# Reshaping a minibinder against a bacterial helix-turn-helix regulator

The target was a bacterial helix-turn-helix transcriptional regulator, and the starting design was an 83-residue minibinder with three helices.

Target: MKEGTVELPGNCRLTSNYDVLQWDVREGCEVRQILDRIADKWSLLVIALLDKRTMRFAELLRSIEGVSKRMLTTTLRQLERDGIVERTVYPTVPPKVEYNLTPLGNSLHETVQALVIWTEANQAKIAEARSRYETRQGEGV

Starting binder: MSPLERLMKIVKVALKEAVKQGMSFEEAMDSVDDIVWDFYMVEIEDEEVSEEDEKEAEKILSIAKILFRRYKKEYEKEKAKNQ

Structure prediction before any mutation:
Amino acid sequence: MKEGTVELPGNCRLTSNYDVLQWDVREGCEVRQILDRIADKWSLLVIALLDKRTMRFAELLRSIEGVSKRMLTTTLRQLERDGIVERTVYPTVPPKVEYNLTPLGNSLHETVQALVIWTEANQAKIAEARSRYETRQGEGV
Amino acid sequence: MSPLERLMKIVKVALKEAVKQGMSFEEAMDSVDDIVWDFYMVEIEDEEVSEEDEKEAEKILSIAKILFRRYKKEYEKEKAKNQ
């Protein structure tokens, strides 16, 4: 018998204009749900760290200050389920588990890298703005 | 056998082998982290690992530390008898 057809998500826009406000209204559009999973700080840091390298769980954990084992596990699971991260289990005893970006993950990393570059270029401006904000809060006393 | 009992058996086998291979405590615990957290990657149906799951995992990791030290002492004792 024949294999079934793979169903793909629906279109997130009309034939005319792109409208971000309609993401949740259109049937089959998953853009918001995907961004909710991948545009958080833990996901962005994992993707950045896995650029051109393979890492174990403990290495990632040590490289991301403040992440808990629970949060890292949830993040890696979601990225694997979305096809962004590949998990490889080597059948040694004890077993070894490694993580790397897939081709899709490498494509996403290019976007993440642009965000990091912007952040690096503007960190002094952001620090100054935060300092001015904190000074105003103290002066209102 | 419950999934957590299976996990614990897998951890025990891994710890005994880590001792035989001469792994350091740190290397062995990295391997146990791989096993335990991979279990929660694969076996949990919920979207997120819960706080209760984390508590269970940490209990297993705590037990693993004790077992590694025990198995290492037993292994070294057996080696000394054979020399």

The binder's second helix lay across the site, setting W37 and M41 against target helices while D30, D33, D34 and D38 paired with target R62, K69, R56 and R87, respectively. Its first helix met the target's V93–P95 loop, and the loop after its second helix ran along target R70, T74 and R77.

All structures and binding changes here were computed, not measured in the lab. Each design was built on the current lead, the best so far, and compared with it.

## 1. Q21K+E54D+L61T

Binder Q21 hydrogen-bonded to the backbone of target V93, E54 formed a salt bridge with target R70, and L61 grazed target K69. With these substitutions, predicted binding was lower. No reliable complex emerged, leaving the cause unclear.

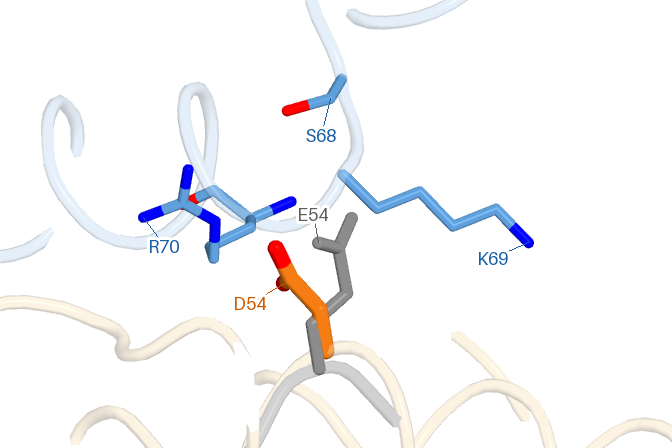
E54D overlaid on the earlier pose near target S68, K69 and R70, with the old side chain gray, the new one orange and target residues blue. In every panel, a dashed line is a polar contact in that particular model; the text goes by what most predictions agree on, which may be fewer bonds.

## 2. S31L

S31, in the binder's second helix, rested against target P94. Leucine there was a probable wash. It found no lasting contact, and the binder shifted: A14 and E17 left the target loop while I10 reached P94. These changes may have offset each other.

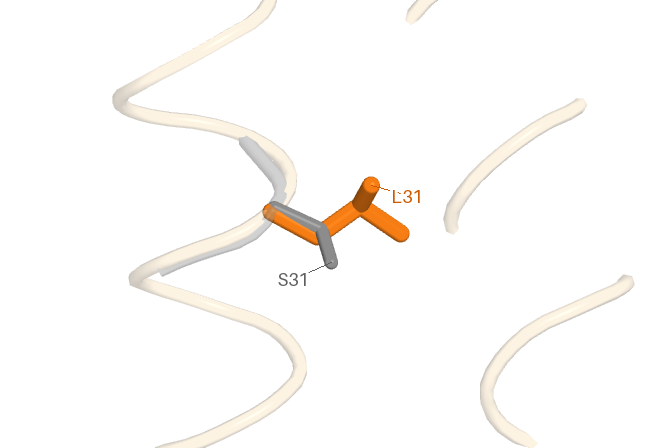
S31L with the old binder overlaid on the new pose, and no target residue close enough to draw.

## 3. E47D

The binder's loop residue E47 brushed target T74, Q78 and R81. Shortening it to aspartate likely left complex formation unaffected. D47 made a salt bridge with R81, but exposed ion pairs often add little, since water competes for both partners.

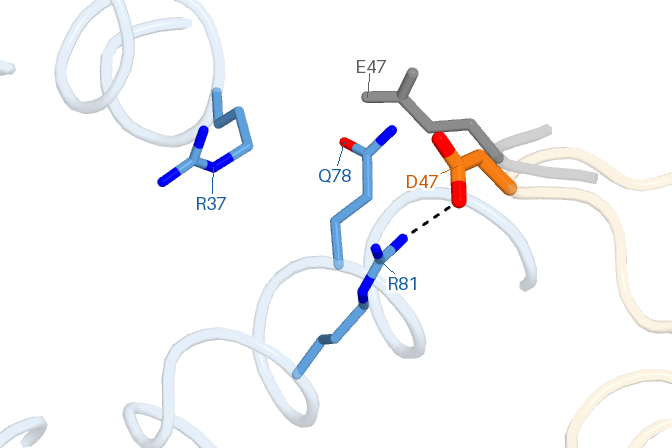
E47D beside target R37, Q78 and R81.

## 4. E17L+I35L+Y40F+E51Q

Binder E17 leaned on target V93 and P94, and I35 on target P95. Y40 skimmed target T73 and R77, and E51 target R70. This combination weakened predicted binding. The pose became uncertain, and no single substitution could be blamed.

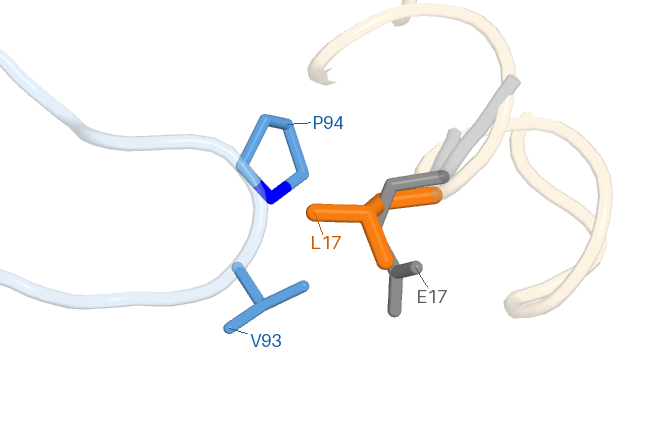
E17L beside target V93 and P94.

## 5. E17I

Here only E17, the binder's first-helix contact with target V93 and P94, changed. The predicted outcome was a loss of affinity, with no dependable pose. Although valine and proline are nonpolar, neither isoleucine nor the earlier leucine-containing design did well, suggesting that this spot is not simply a hydrophobic pocket awaiting a filler.

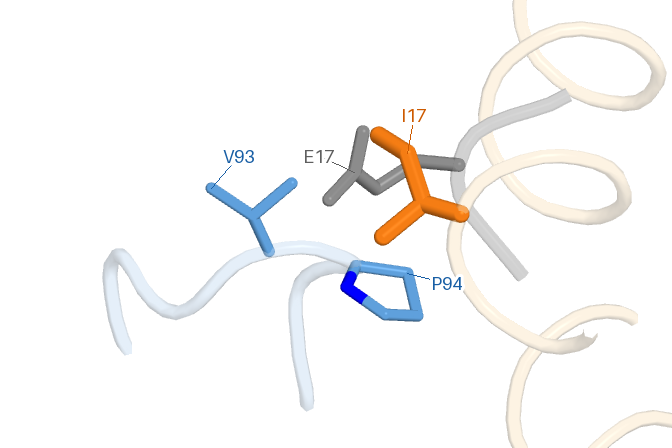
E17I beside target V93 and P94.

## 6. D38E+M41Q+V49A+E51L

Binder D38 paired with target R87, M41 nestled against target T73, L76 and R77, and V49 and, faintly, E51 met target R70. The computed effect was a large reduction in binding. No trustworthy complex formed. Making position 41 polar, trimming V49 or lengthening D38 could each have contributed.

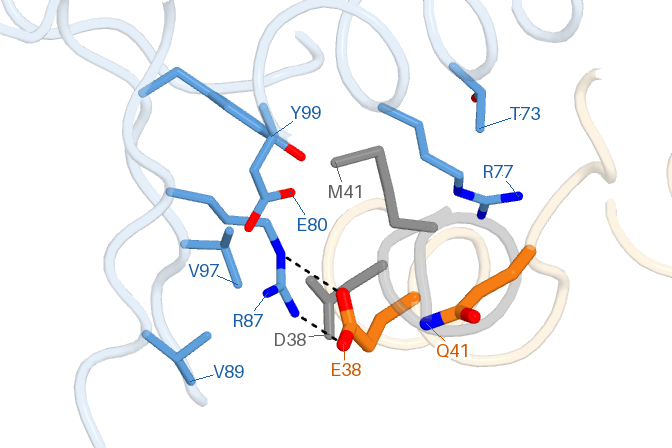
M41Q and D38E among target residues including T73, R77, R87 and Y99.

## 7. Q21M+D30E+E54R

Binder Q21 bonded to the target V93 backbone, while D30 and E54 formed salt bridges with target R62 and R70. For this trio, modelled binding was far lower, and the placement was unresolved. Putting arginine opposite R70 may have introduced repulsion, though it was not tested alone.

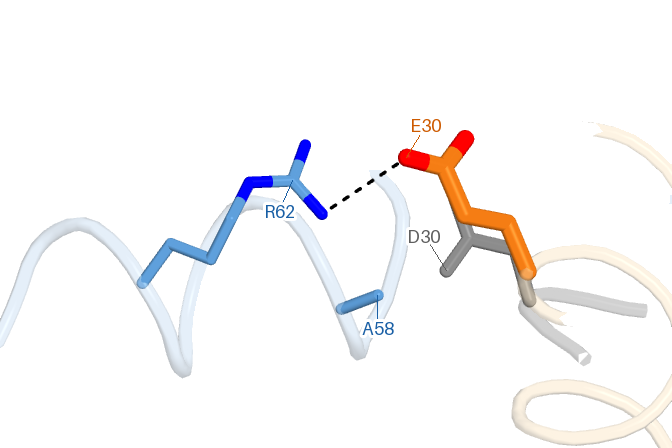
D30E beside target A58 and R62.

## 8. D30W+I35M+E58H

Binder D30 touched target A58 as well as R62, I35 met target P95, and E58 lightly contacted target K69. These substitutions were a probable impairment and gave no convincing pose. Removing acids near basic target residues is one possible explanation.

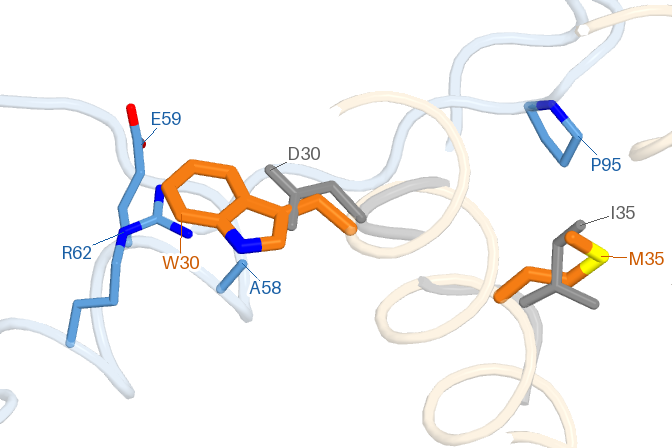
D30W and I35M overlaid on the earlier pose near target A58, R62 and P95.

## 9. A18M+S31I+D34M+V49Y

Binder A18 and S31 lay by target P94, D34 engaged target R56 and V97, and V49 sat against target R70 and T73. The set likely disfavored complex formation strongly. With no credible pose, crowding by the larger side chains and loss of D34's charge both remained possible causes.

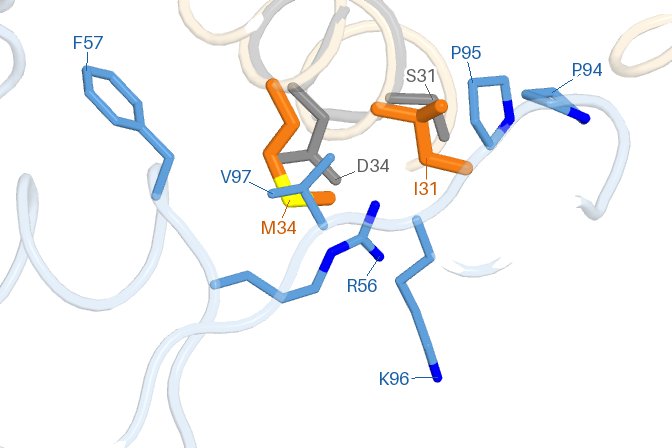
D34M and S31I overlaid on the earlier pose near target R56, P94, P95 and V97.

## 10. I44S

I44, in the loop after the binder's second helix, touched target R77 and hydrogen-bonded to it through the backbone. Serine improved predicted binding, and this design became the current lead. The backbone bond survived, and binder E47 gained another to R77. A small polar residue may let the loop settle more closely around the arginine.

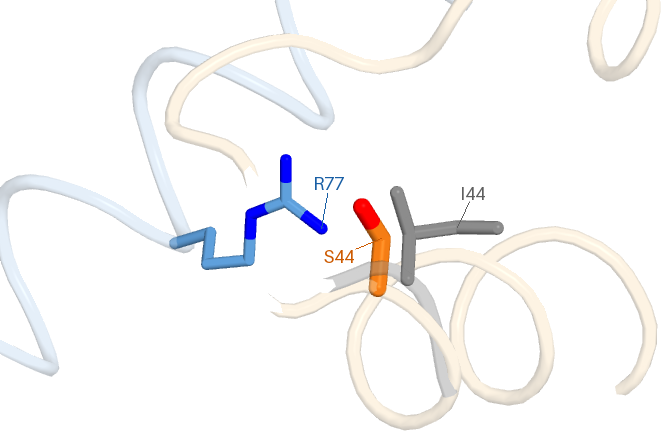
I44S beside target R77.

## 11. V13S+Q21D+S31Q+V49I

Binder V13 and Q21 lay by target V93, S31 by target P94, and V49 made backbone hydrogen bonds with target R70 and T74. The prediction was a loss of affinity. The binder moved, I49 only grazed target T73, and the other new residues held no lasting contacts. Losing the bonds at position 49 plausibly contributed.

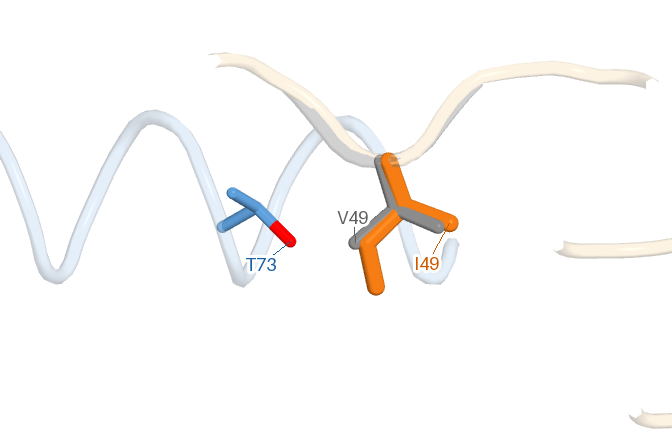
V49I near target T73, with the old binder overlaid on the new pose.

## 12. A14G+D34H+E45T+E47D

Binder A14 touched target P94, D34 paired with target R56, E45 skimmed target R81, and E47 shared a backbone hydrogen bond with target R77. Expected binding fell sharply, and no clear pose remained. E47D had been tolerated in the starting design, so suspicion fell more on the others, including the lost D34 charge and a helix-loosening glycine.

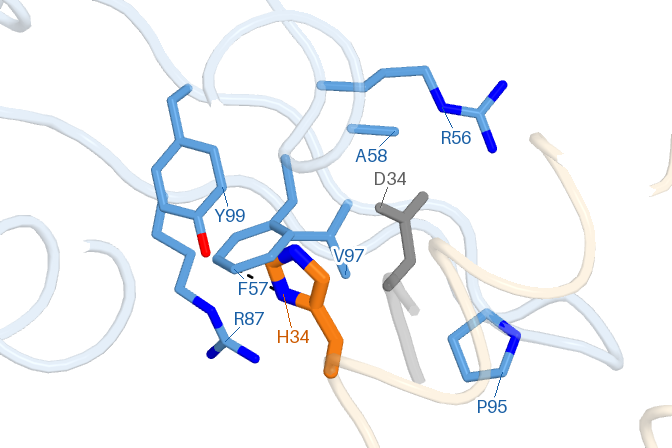
D34H among target residues including R56, F57, A58 and V97.

## 13. E17R+E26Y+W37F+S50D

Binder W37 was lodged among target F57, K69, R70 and T73, and E17 met target V93 and P94. S50 brushed target R70, while E26 had no regular partner. For this design, predicted binding was much lower, with no reliable placement. Phenylalanine may underfill the tryptophan's space, but position 17 had also proved sensitive alone.

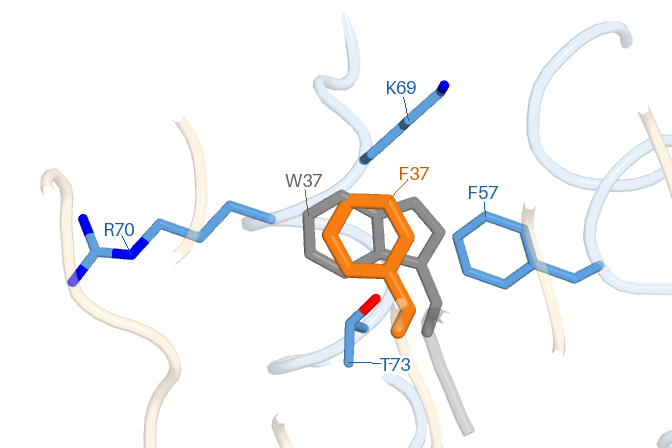
W37F among target F57, K69, R70 and T73.

## 14. A14S+M23W+I66V+K73A

Binder A14 and M23 both touched target P94, whereas I66 and K73, in the third helix, made no persistent target contact. The set was a probable improvement and became the current lead, retaining I44S.

S14 and W23 still met P94, and binder I10 reached target P95. Binder D34 traded target V97 for hydrogen bonds to the backbone of target F57 and A58, while Q21 lost its bond to target V93. Aromatic rings often stack well against proline, which may favor W23, but no substitution was isolated.

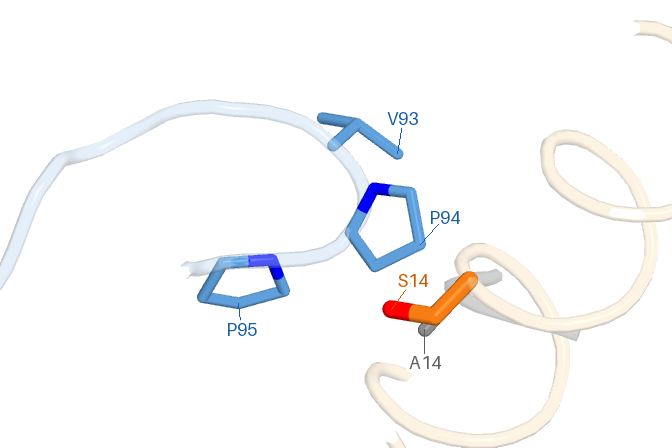
A14S beside target V93, P94 and P95.

## 15. D30V

Binder D30 lay against target A58 and formed a salt bridge with target R62. Valine likely disfavored complex formation by a wide margin. It kept the A58 contact but lost the bridge, and binder D34 and E58 lost bonds to target F57 and K69, respectively. Designs with glutamate or tryptophan here had also fared worse, so both aspartate's charge and its short reach may matter.

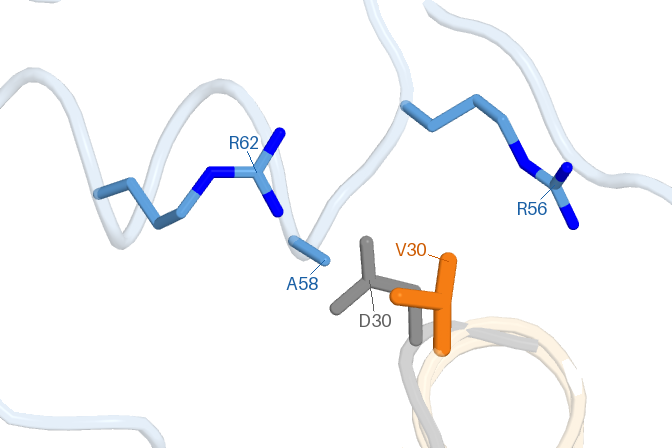
D30V beside target R56, A58 and R62.

## 16. D38I

Binder D38 paired with R87 and touched V97, both in target strands. Introducing isoleucine greatly weakened predicted binding. It contacted both residues but could not form the salt bridge, and binder I10 and M41 lost target P95 and Y99, respectively. Together with the earlier design containing D38E, this suggested that a short acid suits the position.

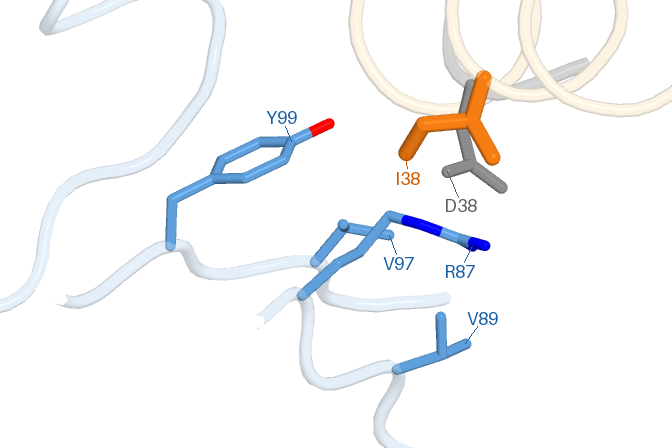
D38I among target R87, V89, V97 and Y99.

## 17. D46E

The binder's loop residue D46 shared a backbone hydrogen bond with target R77. Glutamate brought essentially no change in predicted affinity. The bond persisted, as might be expected when the charge is conserved and the contact runs through the backbone.

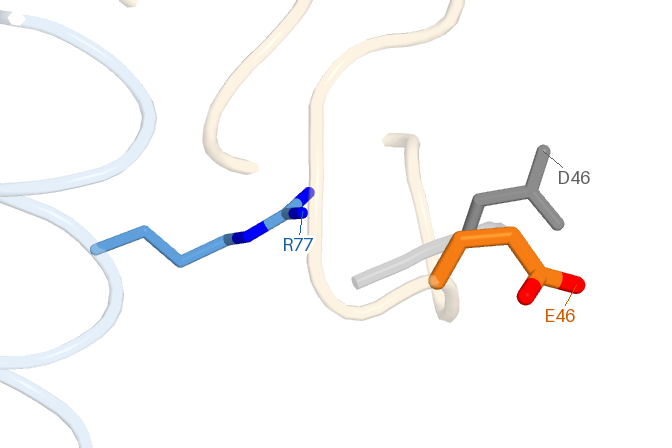
D46E beside target R77.

## 18. M41L+D46E+L61I

Binder M41 sat against target T73, L76, R77 and Y99, D46 bonded to target R77, and L61 grazed target K69. The computed effect on binding was an improvement, making this the current lead.

L41 kept methionine's partners and added target R87, while E46 and I61 behaved like their predecessors. Leucine's branched, less flexible side chain may fill this patch better. D46E alone had been neutral, but M41L and L61I were never separated.

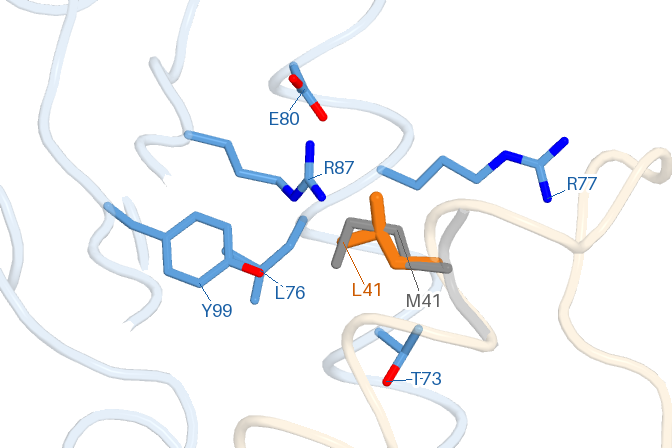
M41L among target T73, L76, R77, E80, R87 and Y99.

## What this target wants

Design 18 was the best overall, carrying A14S+M23W+M41L+I44S+D46E+L61I+I66V+K73A. Its predicted binding was far better than the start's, with a confidently modelled interface.

Final binder: MSPLERLMKIVKVSLKEAVKQGWSFEEAMDSVDDIVWDFYLVESEEEEVSEEDEKEAEKIISIAKVLFRRYKAEYEKEKAKNQ

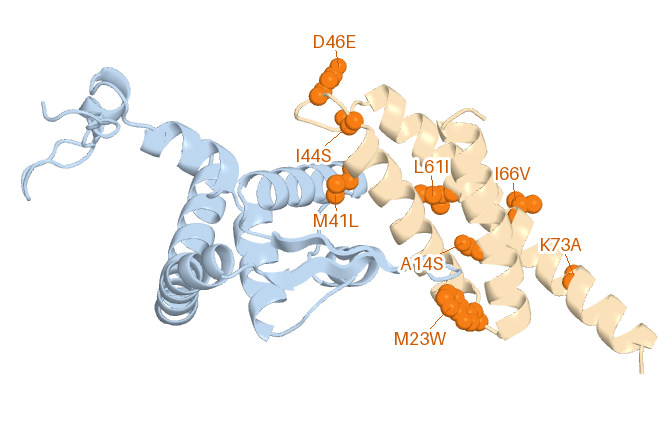
The final complex, with the target pale blue, the binder pale orange and side chains that differ from the start as orange spheres.

The predictions favored a second helix with a nonpolar center and well-placed acids. Binder W37 and L41 supplied the bulk, against target F57, T73, L76 and Y99. Aspartates at 30 and 38 paired with target R62 and R87, and those at 33 and 34 with target K69 and R56. The case for aspartate was firmest at 30 and 38, where single nonpolar replacements were very costly.

In the following binder loop, the predictions favored a small polar serine at 44 and backbone hydrogen bonds to target R70, T74 and R77. Either acid was tolerated at 46 and 47, while every design replacing V49 did worse, though always alongside other changes. Around the target's V93–P95 loop, the best design used I10, S14, E17, W23 and I35.

The predictions argued against trading the second helix's salt bridges for hydrophobic contact, placing isoleucine at 17 and, less certainly, shrinking W37 or making position 41 polar.